Nanobody designs against a TusA-related sulfurtransferase

The surface covered by this nanobody was a helix and the neighbouring strands of a TusA-related sulfurtransferase from Eubacteriales. It offered a mixture of aromatic side chains, charged groups and exposed backbone.

Target sequence: MIQRRMTLDHPIGLHDVRKVVERIKNIGEGEELVIQMSSQDSFRAEGIFSVLDKKDYQWTAKGGHDGNDYYIVARKR

Starting nanobody: QVQLVESGGGLVQAGGSLRLSCAASRRISDFFMMAWFRQAPGKEREFVAKIVITPGYTTYGDSVKGRFTISRDNAEYLVYLQMDSLKPEDTAVYYCAADRKLTSSTRAEDFDYWGQGTQVTVSS

Predicted structure:
């Protein structure tokens, strides 16, 4: 499994959803995209979940060890 | 020990509305996702609606999209399913489910906690 990474700067907004859309196009079989953001932005992540679901990507989400970060890991379904 | 208890089911005429509630024995913030499923006689459980508790992101099965709304209370002990424009096809036992893993899954097999169900019957 090859991990590709991107980091979204706080505060996240609509332009970050567009960045995810553009980046996820390059994620193929055997790859996953790790989207890192501030834990303070987790309540703003709806657009990211929505675009992943609409594009038929499976995802998991989790917080970081120190509670400062939030991660969404996406794979082609 | 986690218990989920559904309520609000009953008999309603087609075109009517019902609101189901799911009461959790613990704060719903202990779960990352909660969902409603339904099961008609002789069929497998069908995904109805899911909420990712934070940020409150909701998804719906195609057959209920636009008619049903999942929500939660601010105290995080209750999850609701508002059912509008009910059809006879919505007749089923409705189950509340929850899971501590936050995933995109809508499969019943991926939820660890289940209520006992509440019957909804929609008459023509």
């Amino acid at each position: 499994m090859i991990q590709r990474r991107m980091t979204l700067d706080h505060p996240i907004g609509l332009h970050d959803v567009r960045k995810v859309v553009e980046r996820i196009k390059n994620i193929g079989e055997g790859e996953e995209l790790v989207i890192q953001m501030s834990s303070q932005d987790s309540f703003r992540a709806e657009g990211i979940f929505s675009v992943l679901d609409k594009k038929d990507y499976q995802w998991t989400a989790k917080g970081g060890h120190d509670g400062n970060d939030y991660y969404i890991v996406a794979r082609k379904r | 020990q986690v218990q989920l208890v559904e309520s609000g089911g009953g008999l309603v005429q087609a075109g009517g509305s019902l609101r189901l509630s799911c009461a959790a024995s613990r704060r719903i913030s202990d779960f990352f996702m909660m969902a409603w499923f339904r099961q008609a006689p002789g069929k497998e459980r069908e995904f109805v609606a899911k909420i990712v508790i934070t940020p409150g992101y909701t998804t719906y099965g195609d057959s209920v999209k636009g008619r049903f709304t999942i929500s939660r209370d601010n105290a995080e002990y209750l999850v609701y399913l508002q059912m509008d424009s009910l059809k006879p096809e919505d007749t089923a036992v409705y189950y509340c489910a929850a899971d501590r893993k936050l995933t995109s899954s809508t499969r019943a097999e991926d939820f660890d906690y289940w209520g006992q169900g509440t019957q909804v019957t929609v008459s023509s």

Residues are numbered sequentially along each chain, without an antibody numbering scheme, and every swap was made in the binder. The structures and binding effects described here, however plausible, were computed rather than measured.

At the start, the binder's CDR2 loop lay mainly against the helix, with P55 and Y57 both meeting target E46 and F49. In CDR3, binder residues 102 to 104 ran along the target strand from Q58 to A61, making backbone hydrogen bonds with it.

1. The first design combined Y57F, T103S and S104D. Relative to the starting nanobody, its predicted affinity was greatly lowered. Binder Y57 had hydrogen-bonded to target D53, binder T103 had rested on target T60, and binder S104 had hydrogen-bonded to target R77 and the backbone of target W59. The variant could not be placed reliably on the target. Removing the tyrosine hydroxyl and adding a negative charge were both plausible causes, but this design could not separate the three swaps.

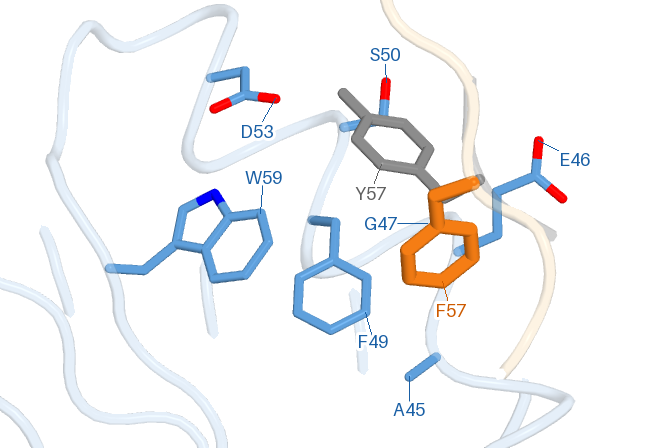
Y57F is laid onto the earlier pose near target E46, F49 and D53, with the old side chain gray, the new one orange and target residues blue. Here and below, any dashes link polar atoms that lie close in one sampled model; a bond that most other predictions lack is treated as absent in the text.

2. According to the prediction, P55A in CDR2 probably enhanced recognition of the target. The proline had touched target F43, E46 and F49. Alanine kept the two phenylalanine contacts, while binder T54 lost its contact with target S42. These losses did not explain the gain, although replacing a rigid proline may have let the loop settle more comfortably. P55A was carried forward.

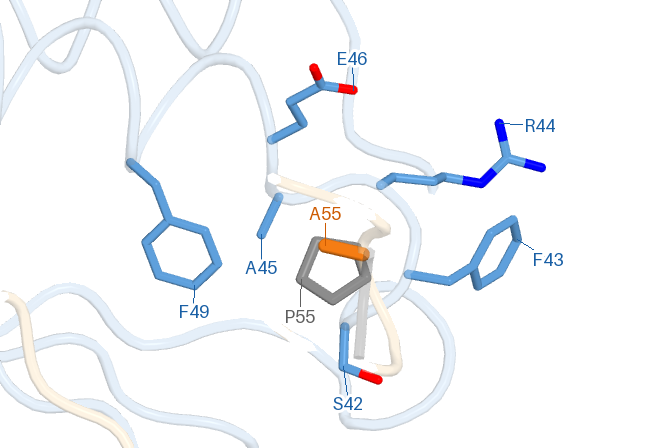
P55A is shown with target S42, F43, E46 and F49.

3. The next design carried F32L, K101G and L102P. The computed verdict, against the best design so far, was strongly destabilizing for binding. Only binder L102 had made steady contact, lying against target W59 and A61 and sharing a backbone hydrogen bond with the latter. With no dependable pose for the variant, the loss could not be assigned to one swap.

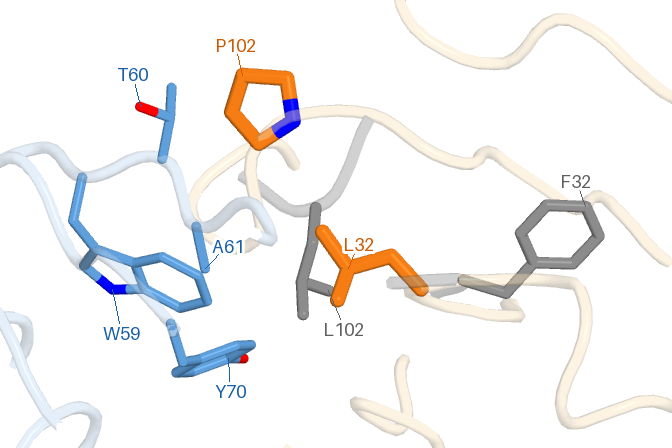
L102P and F32L are laid onto the earlier pose beside target W59, T60, A61 and Y70.

4. S104G, tried alone, was predicted to reduce binding sharply. The serine had sat against target Q58 and W59, hydrogen-bonding to the W59 backbone through both its own backbone and its side chain. No convincing complex emerged with glycine. It lacks the hydroxyl and makes a loop more flexible, and either effect could have loosened the pairing with the strand.

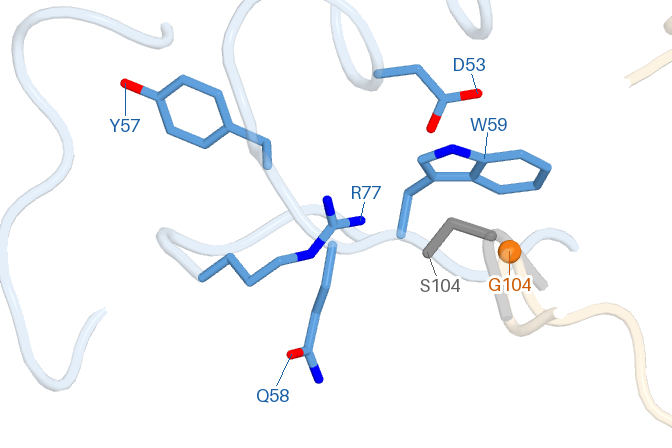
S104G is shown with target Q58, W59 and R77.

5. With S104D at the same position, modelled affinity fell far below that of the best design so far. The serine's bonds to target W59 gave way to an uncertain pose. A charged aspartate side chain cannot donate a hydrogen bond as serine does, and nearby target D53 may have repelled it. This swap alone might have been enough to undermine design 1.

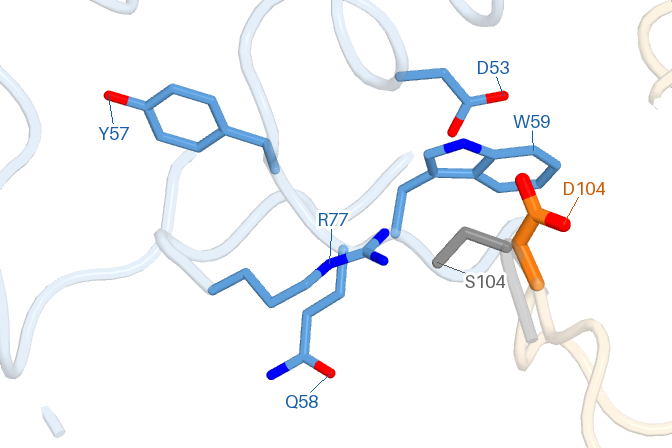
S104D is laid onto the earlier pose near target D53, Q58, W59 and R77.

6. Together, G56N, D99R and L102P were predicted to impair recognition severely. Binder G56 in CDR2 and D99 in CDR3 had no lasting target contacts, whereas binder L102 had held the strand at target W59 and A61. The variant found no well-defined position, leaving the responsible swap unclear.

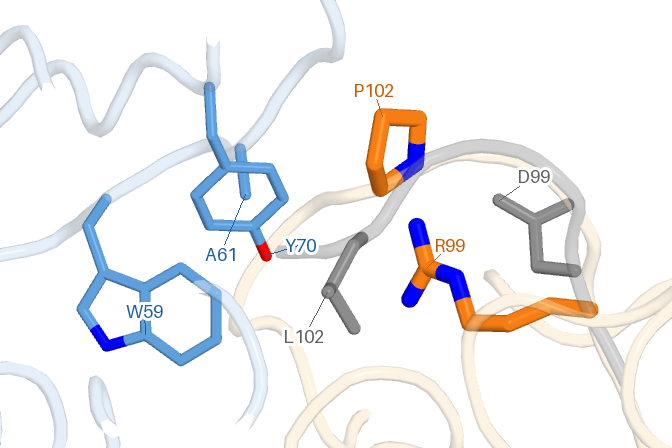
L102P and D99R are shown with target W59, A61 and Y70.

7. This design carried K101G alone, and the computed verdict was strongly destabilizing for binding. Neither the lysine nor the glycine touched the target steadily, so contacts offered no explanation. Glycine may have made CDR3 too mobile just before the stretch that paired with the target. The result also supplied a possible cause for the loss in design 3.

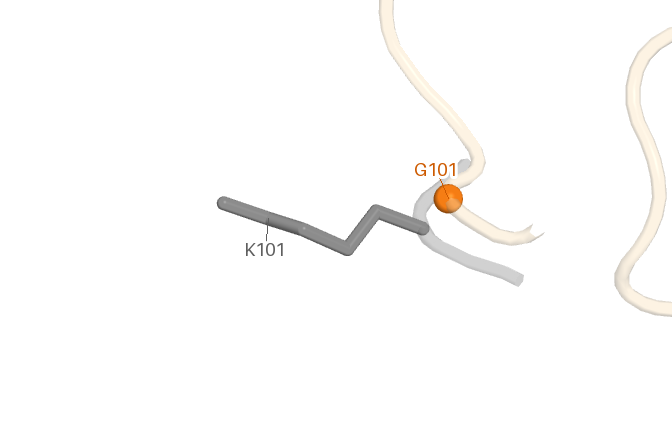
K101G is shown with no target residue close enough to be drawn.

8. Next came F31L, Y57S and L102R, for which the prediction was much weaker binding. In CDR1, binder F31 had leaned on target G63 and Y70. Binder Y57 had covered the helix, and binder L102 had met the strand. Contact residues in all three loops thus changed at once, and no trustworthy pose remained to show which mattered most.

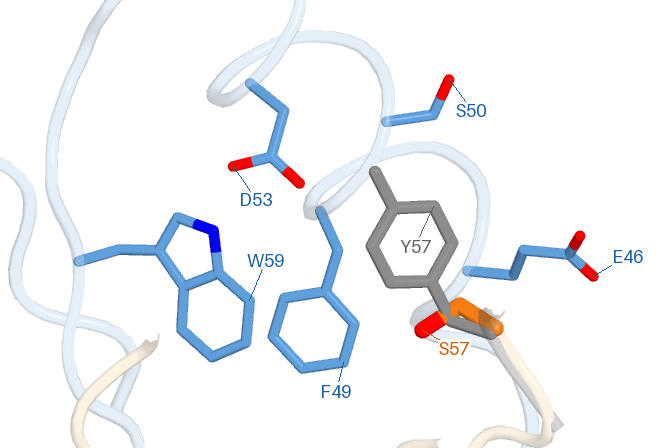
Y57S is laid onto the earlier pose among target E46, F49, S50 and D53.

9. With Y57T alone, expected affinity was greatly lowered relative to the best design so far. The tyrosine had stretched across target E46, F49, S50 and D53, hydrogen-bonding to the last. The threonine variant could not be positioned with confidence. Threonine also has a hydroxyl, but its short, branched side chain probably could neither cover the helix nor reach the aspartate.

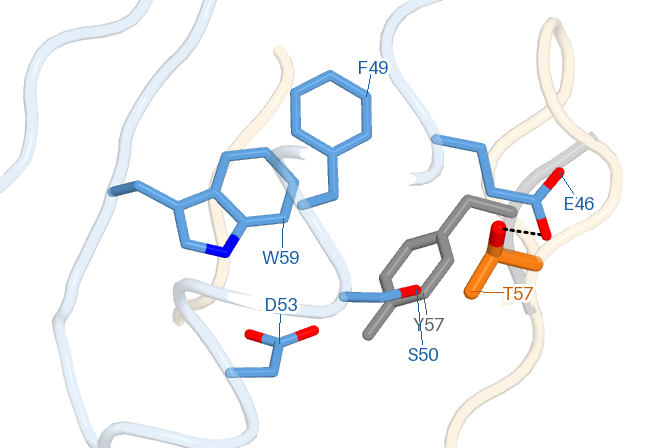
Y57T is shown with target E46, F49, S50 and D53.

10. By the calculation, L102F probably caused a large loss of recognition. Leucine had fitted against target W59 and A61, while phenylalanine yielded no reliable arrangement. Both are hydrophobic, which suggested a problem of shape: a broad, rigid ring may fit poorly where two backbones must approach closely.

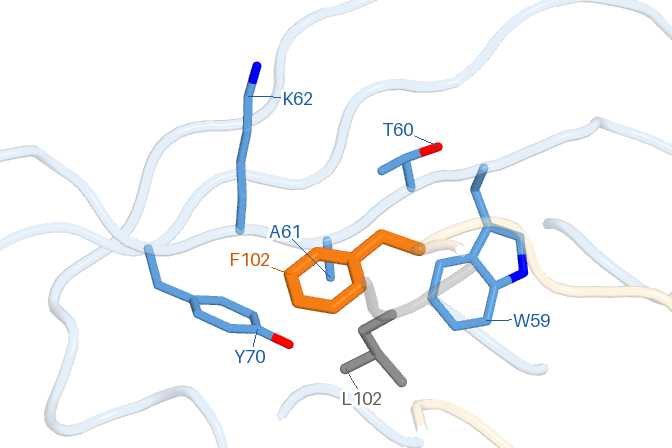
L102F is shown with target W59, A61, K62 and Y70.

11. This design combined F31W, F32L and L102P, and the computed verdict was stabilizing for binding. Binder P102 kept the contacts with target W59 and A61, including the backbone hydrogen bond, which proline can accept through its carbonyl. Binder W31 lacked the steady contacts that phenylalanine had made with target G63 and Y70, and binder position 32 still had none. Proline may have stiffened CDR3 usefully, but no swap could be credited alone. All three were carried forward with P55A.

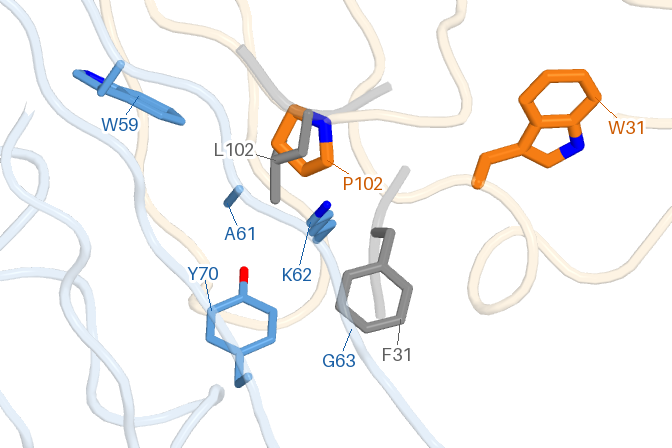
L102P and F31W are shown with target W59, A61, G63 and Y70.

12. S104N was examined next and was predicted to reduce binding. Asparagine retained the serine's contacts with target Q58 and W59 and added hydrogen bonds to target D53 and the backbone of target Y57. Elsewhere, binder A55 lost contact with target F43, and binder P102 with target W59. The larger side chain may have gained its bonds at the expense of the overall fit.

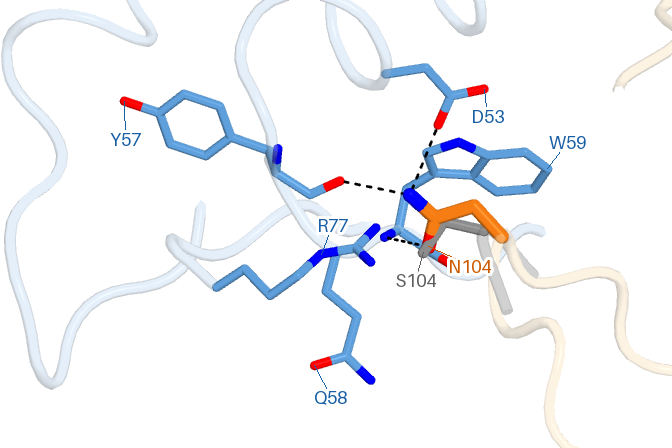
S104N is shown with target D53, Y57, Q58 and W59.

13. K101G returned, now beside binder P102. Relative to the best design so far, predicted affinity dropped steeply. In this background the lysine had rested against target T60, and with glycine the pose became uncertain. The lost contact may have contributed, but excess loop flexibility would better account for both this result and design 7.

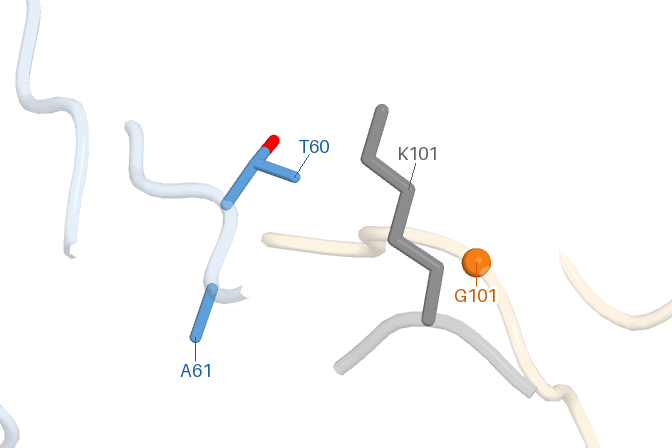
K101G is laid onto the earlier pose beside target T60 and A61.

14. The combination of K101W, P102I and S104W was expected to impair recognition greatly. The replaced residues had lined the target strand from Q58 to A61, and no credible complex was obtained after the swaps. Two tryptophans may have crowded this closely paired stretch, though their effects could not be separated from the loss of proline.

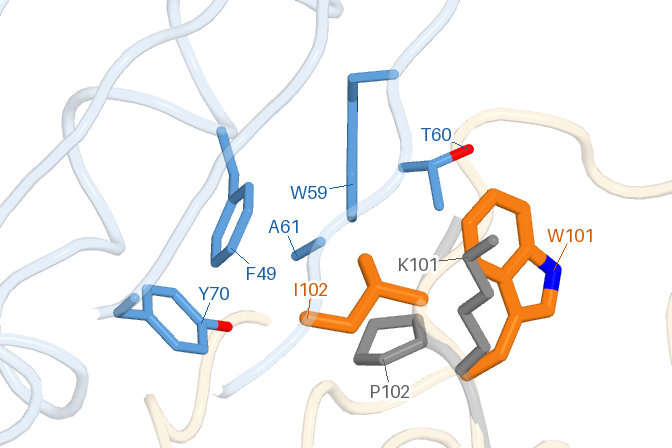
K101W and P102I are laid onto the earlier pose near target W59, T60, A61 and Y70.

15. For D99R alone, the computed verdict was stabilizing for binding. Aspartate had made no steady contact, and arginine only grazed target T60. Binder W31, however, now met target G63 and Y70, and binder T103 exchanged its contact with target T60 for a hydrogen bond to the backbone of target W59. The benefit therefore seemed indirect, perhaps through a shift of the loops. D99R was carried forward. G56N became the likeliest suspect in design 6, although it was never tested alone and the background had differed.

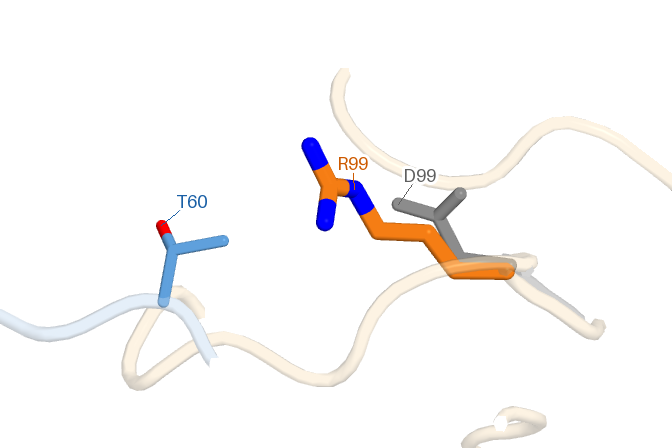
D99R is shown with target T60.

16. Next came P102W, with a prediction of greatly reduced binding. Tryptophan kept the backbone bond to target A61 and reached target F49 and Y70, but gave up the proline's contact with target W59. Binder Y57 now touched that residue, while binder V52 lost target F49. The bulky ring apparently rearranged its neighbours, and the loop also lost the restraint of proline.

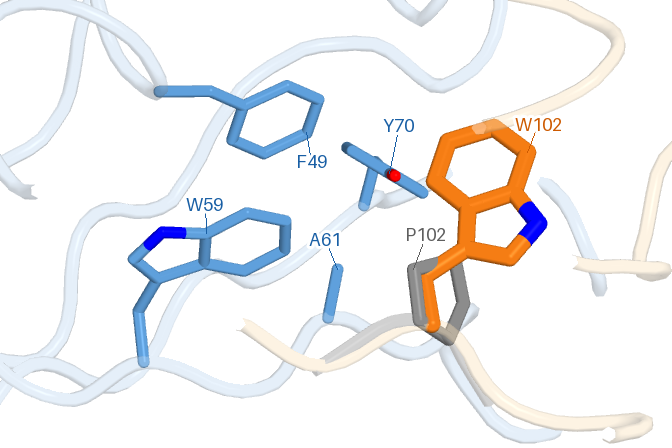
P102W is shown with target F49, W59, A61 and Y70.

17. With Y57K, T59I and R99K together, modelled affinity was far lower than for the best design so far. Binder T59 and R99 had only brushed target D53 and T60, respectively, whereas binder Y57 had lain across the helix. No secure pose emerged. Loss of the tyrosine was a plausible cause, even though lysine could in principle pair with the helix's acidic residues, but the swaps were not isolated.

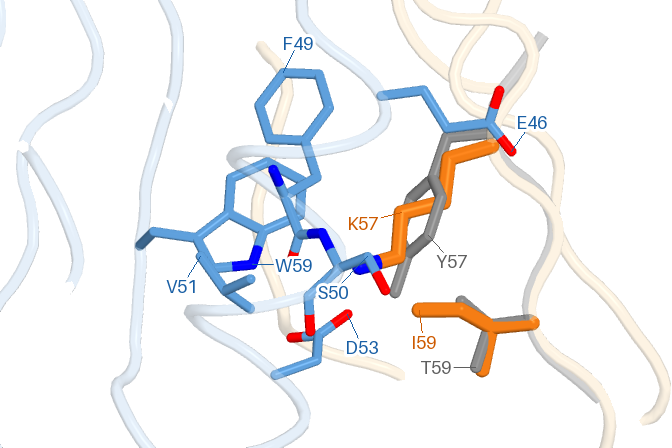
Y57K and T59I are laid onto the earlier pose near target E46, F49, S50 and D53.

18. According to the prediction, P102F probably impaired recognition severely. Phenylalanine preserved the contact and backbone bond with target A61 but lost target W59. Together with designs 10 and 16, this suggested that an aromatic ring suited the position poorly, even when backbone pairing survived.

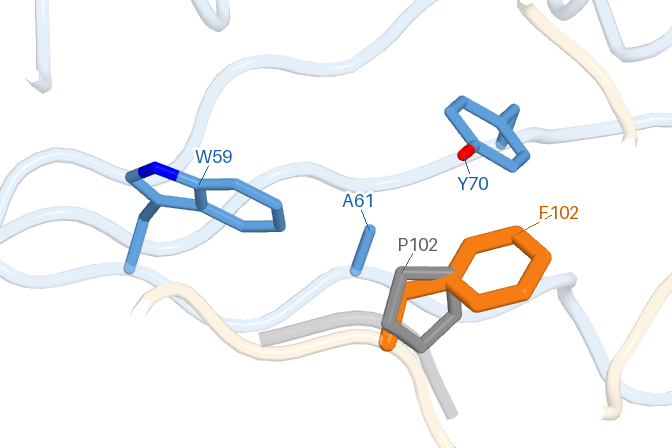
P102F is shown with target W59, A61 and Y70.

19. For Y57M, the computed verdict was strongly destabilizing for binding. Methionine still touched target E46 and F49 but lost target S50 and D53, including the hydrogen bond. Binder W31 also parted from target G63, and binder V52 from target F49. Binder T103 gained packing and a hydrogen bond with target T60, evidently too little to compensate. A flexible hydrophobic chain seemed to do only part of the tyrosine's job.

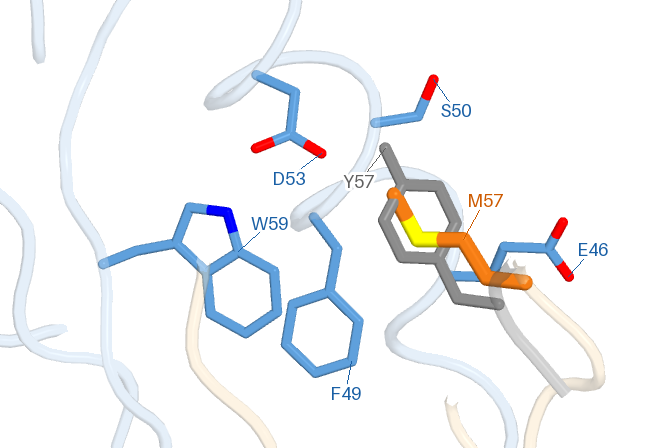
Y57M is shown with target E46, F49, S50 and D53.

The best design overall was design 15, which carried F31W, F32L, P55A, D99R and L102P. Its predicted binding was far better than that of the starting nanobody, and its interface was modelled with confidence.

Final nanobody: QVQLVESGGGLVQAGGSLRLSCAASRRISDWLMMAWFRQAPGKEREFVAKIVITAGYTTYGDSVKGRFTISRDNAEYLVYLQMDSLKPEDTAVYYCAARRKPTSSTRAEDFDYWGQGTQVTVSS

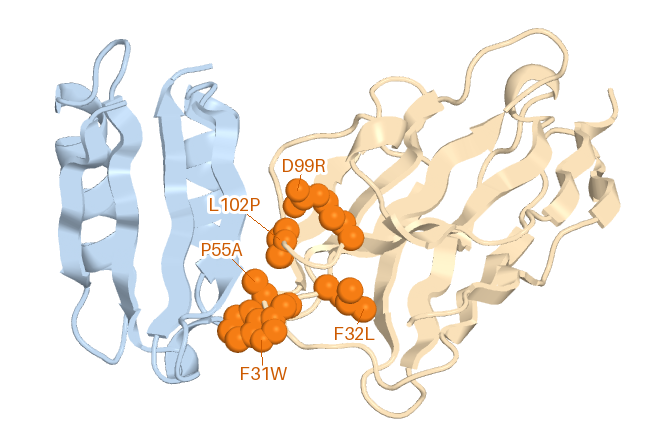
The whole final complex is shown with the target pale blue, the binder pale orange and the side chains that differ from the start as orange spheres.

The predictions favored a binder that held both the helix and the strand of this target. On the helix, they favored tyrosine at binder position 57, spanning target E46 to D53 and hydrogen-bonding to the aspartate. Nearby, alanine was preferred to proline at binder position 55, where it joined binder V52 against target F49.

Along the strand, they favored a compact, nonaromatic residue at binder position 102, proline in the best design, with its backbone bonded to target A61. At binder position 104 they favored a small, neutral serine bonded to the backbone of target W59. Binder K101 and R99 appeared to support this stretch. Binder W31 covered target G63 and Y70, though its own contribution was never isolated.

The changes to avoid in the binder, by these predictions, were threonine or methionine at 57, glycine at 101, aromatic rings at 102, and glycine, aspartate or, less severely, asparagine at 104. Added contacts at one position did not ensure better predicted binding when neighbouring contacts were lost.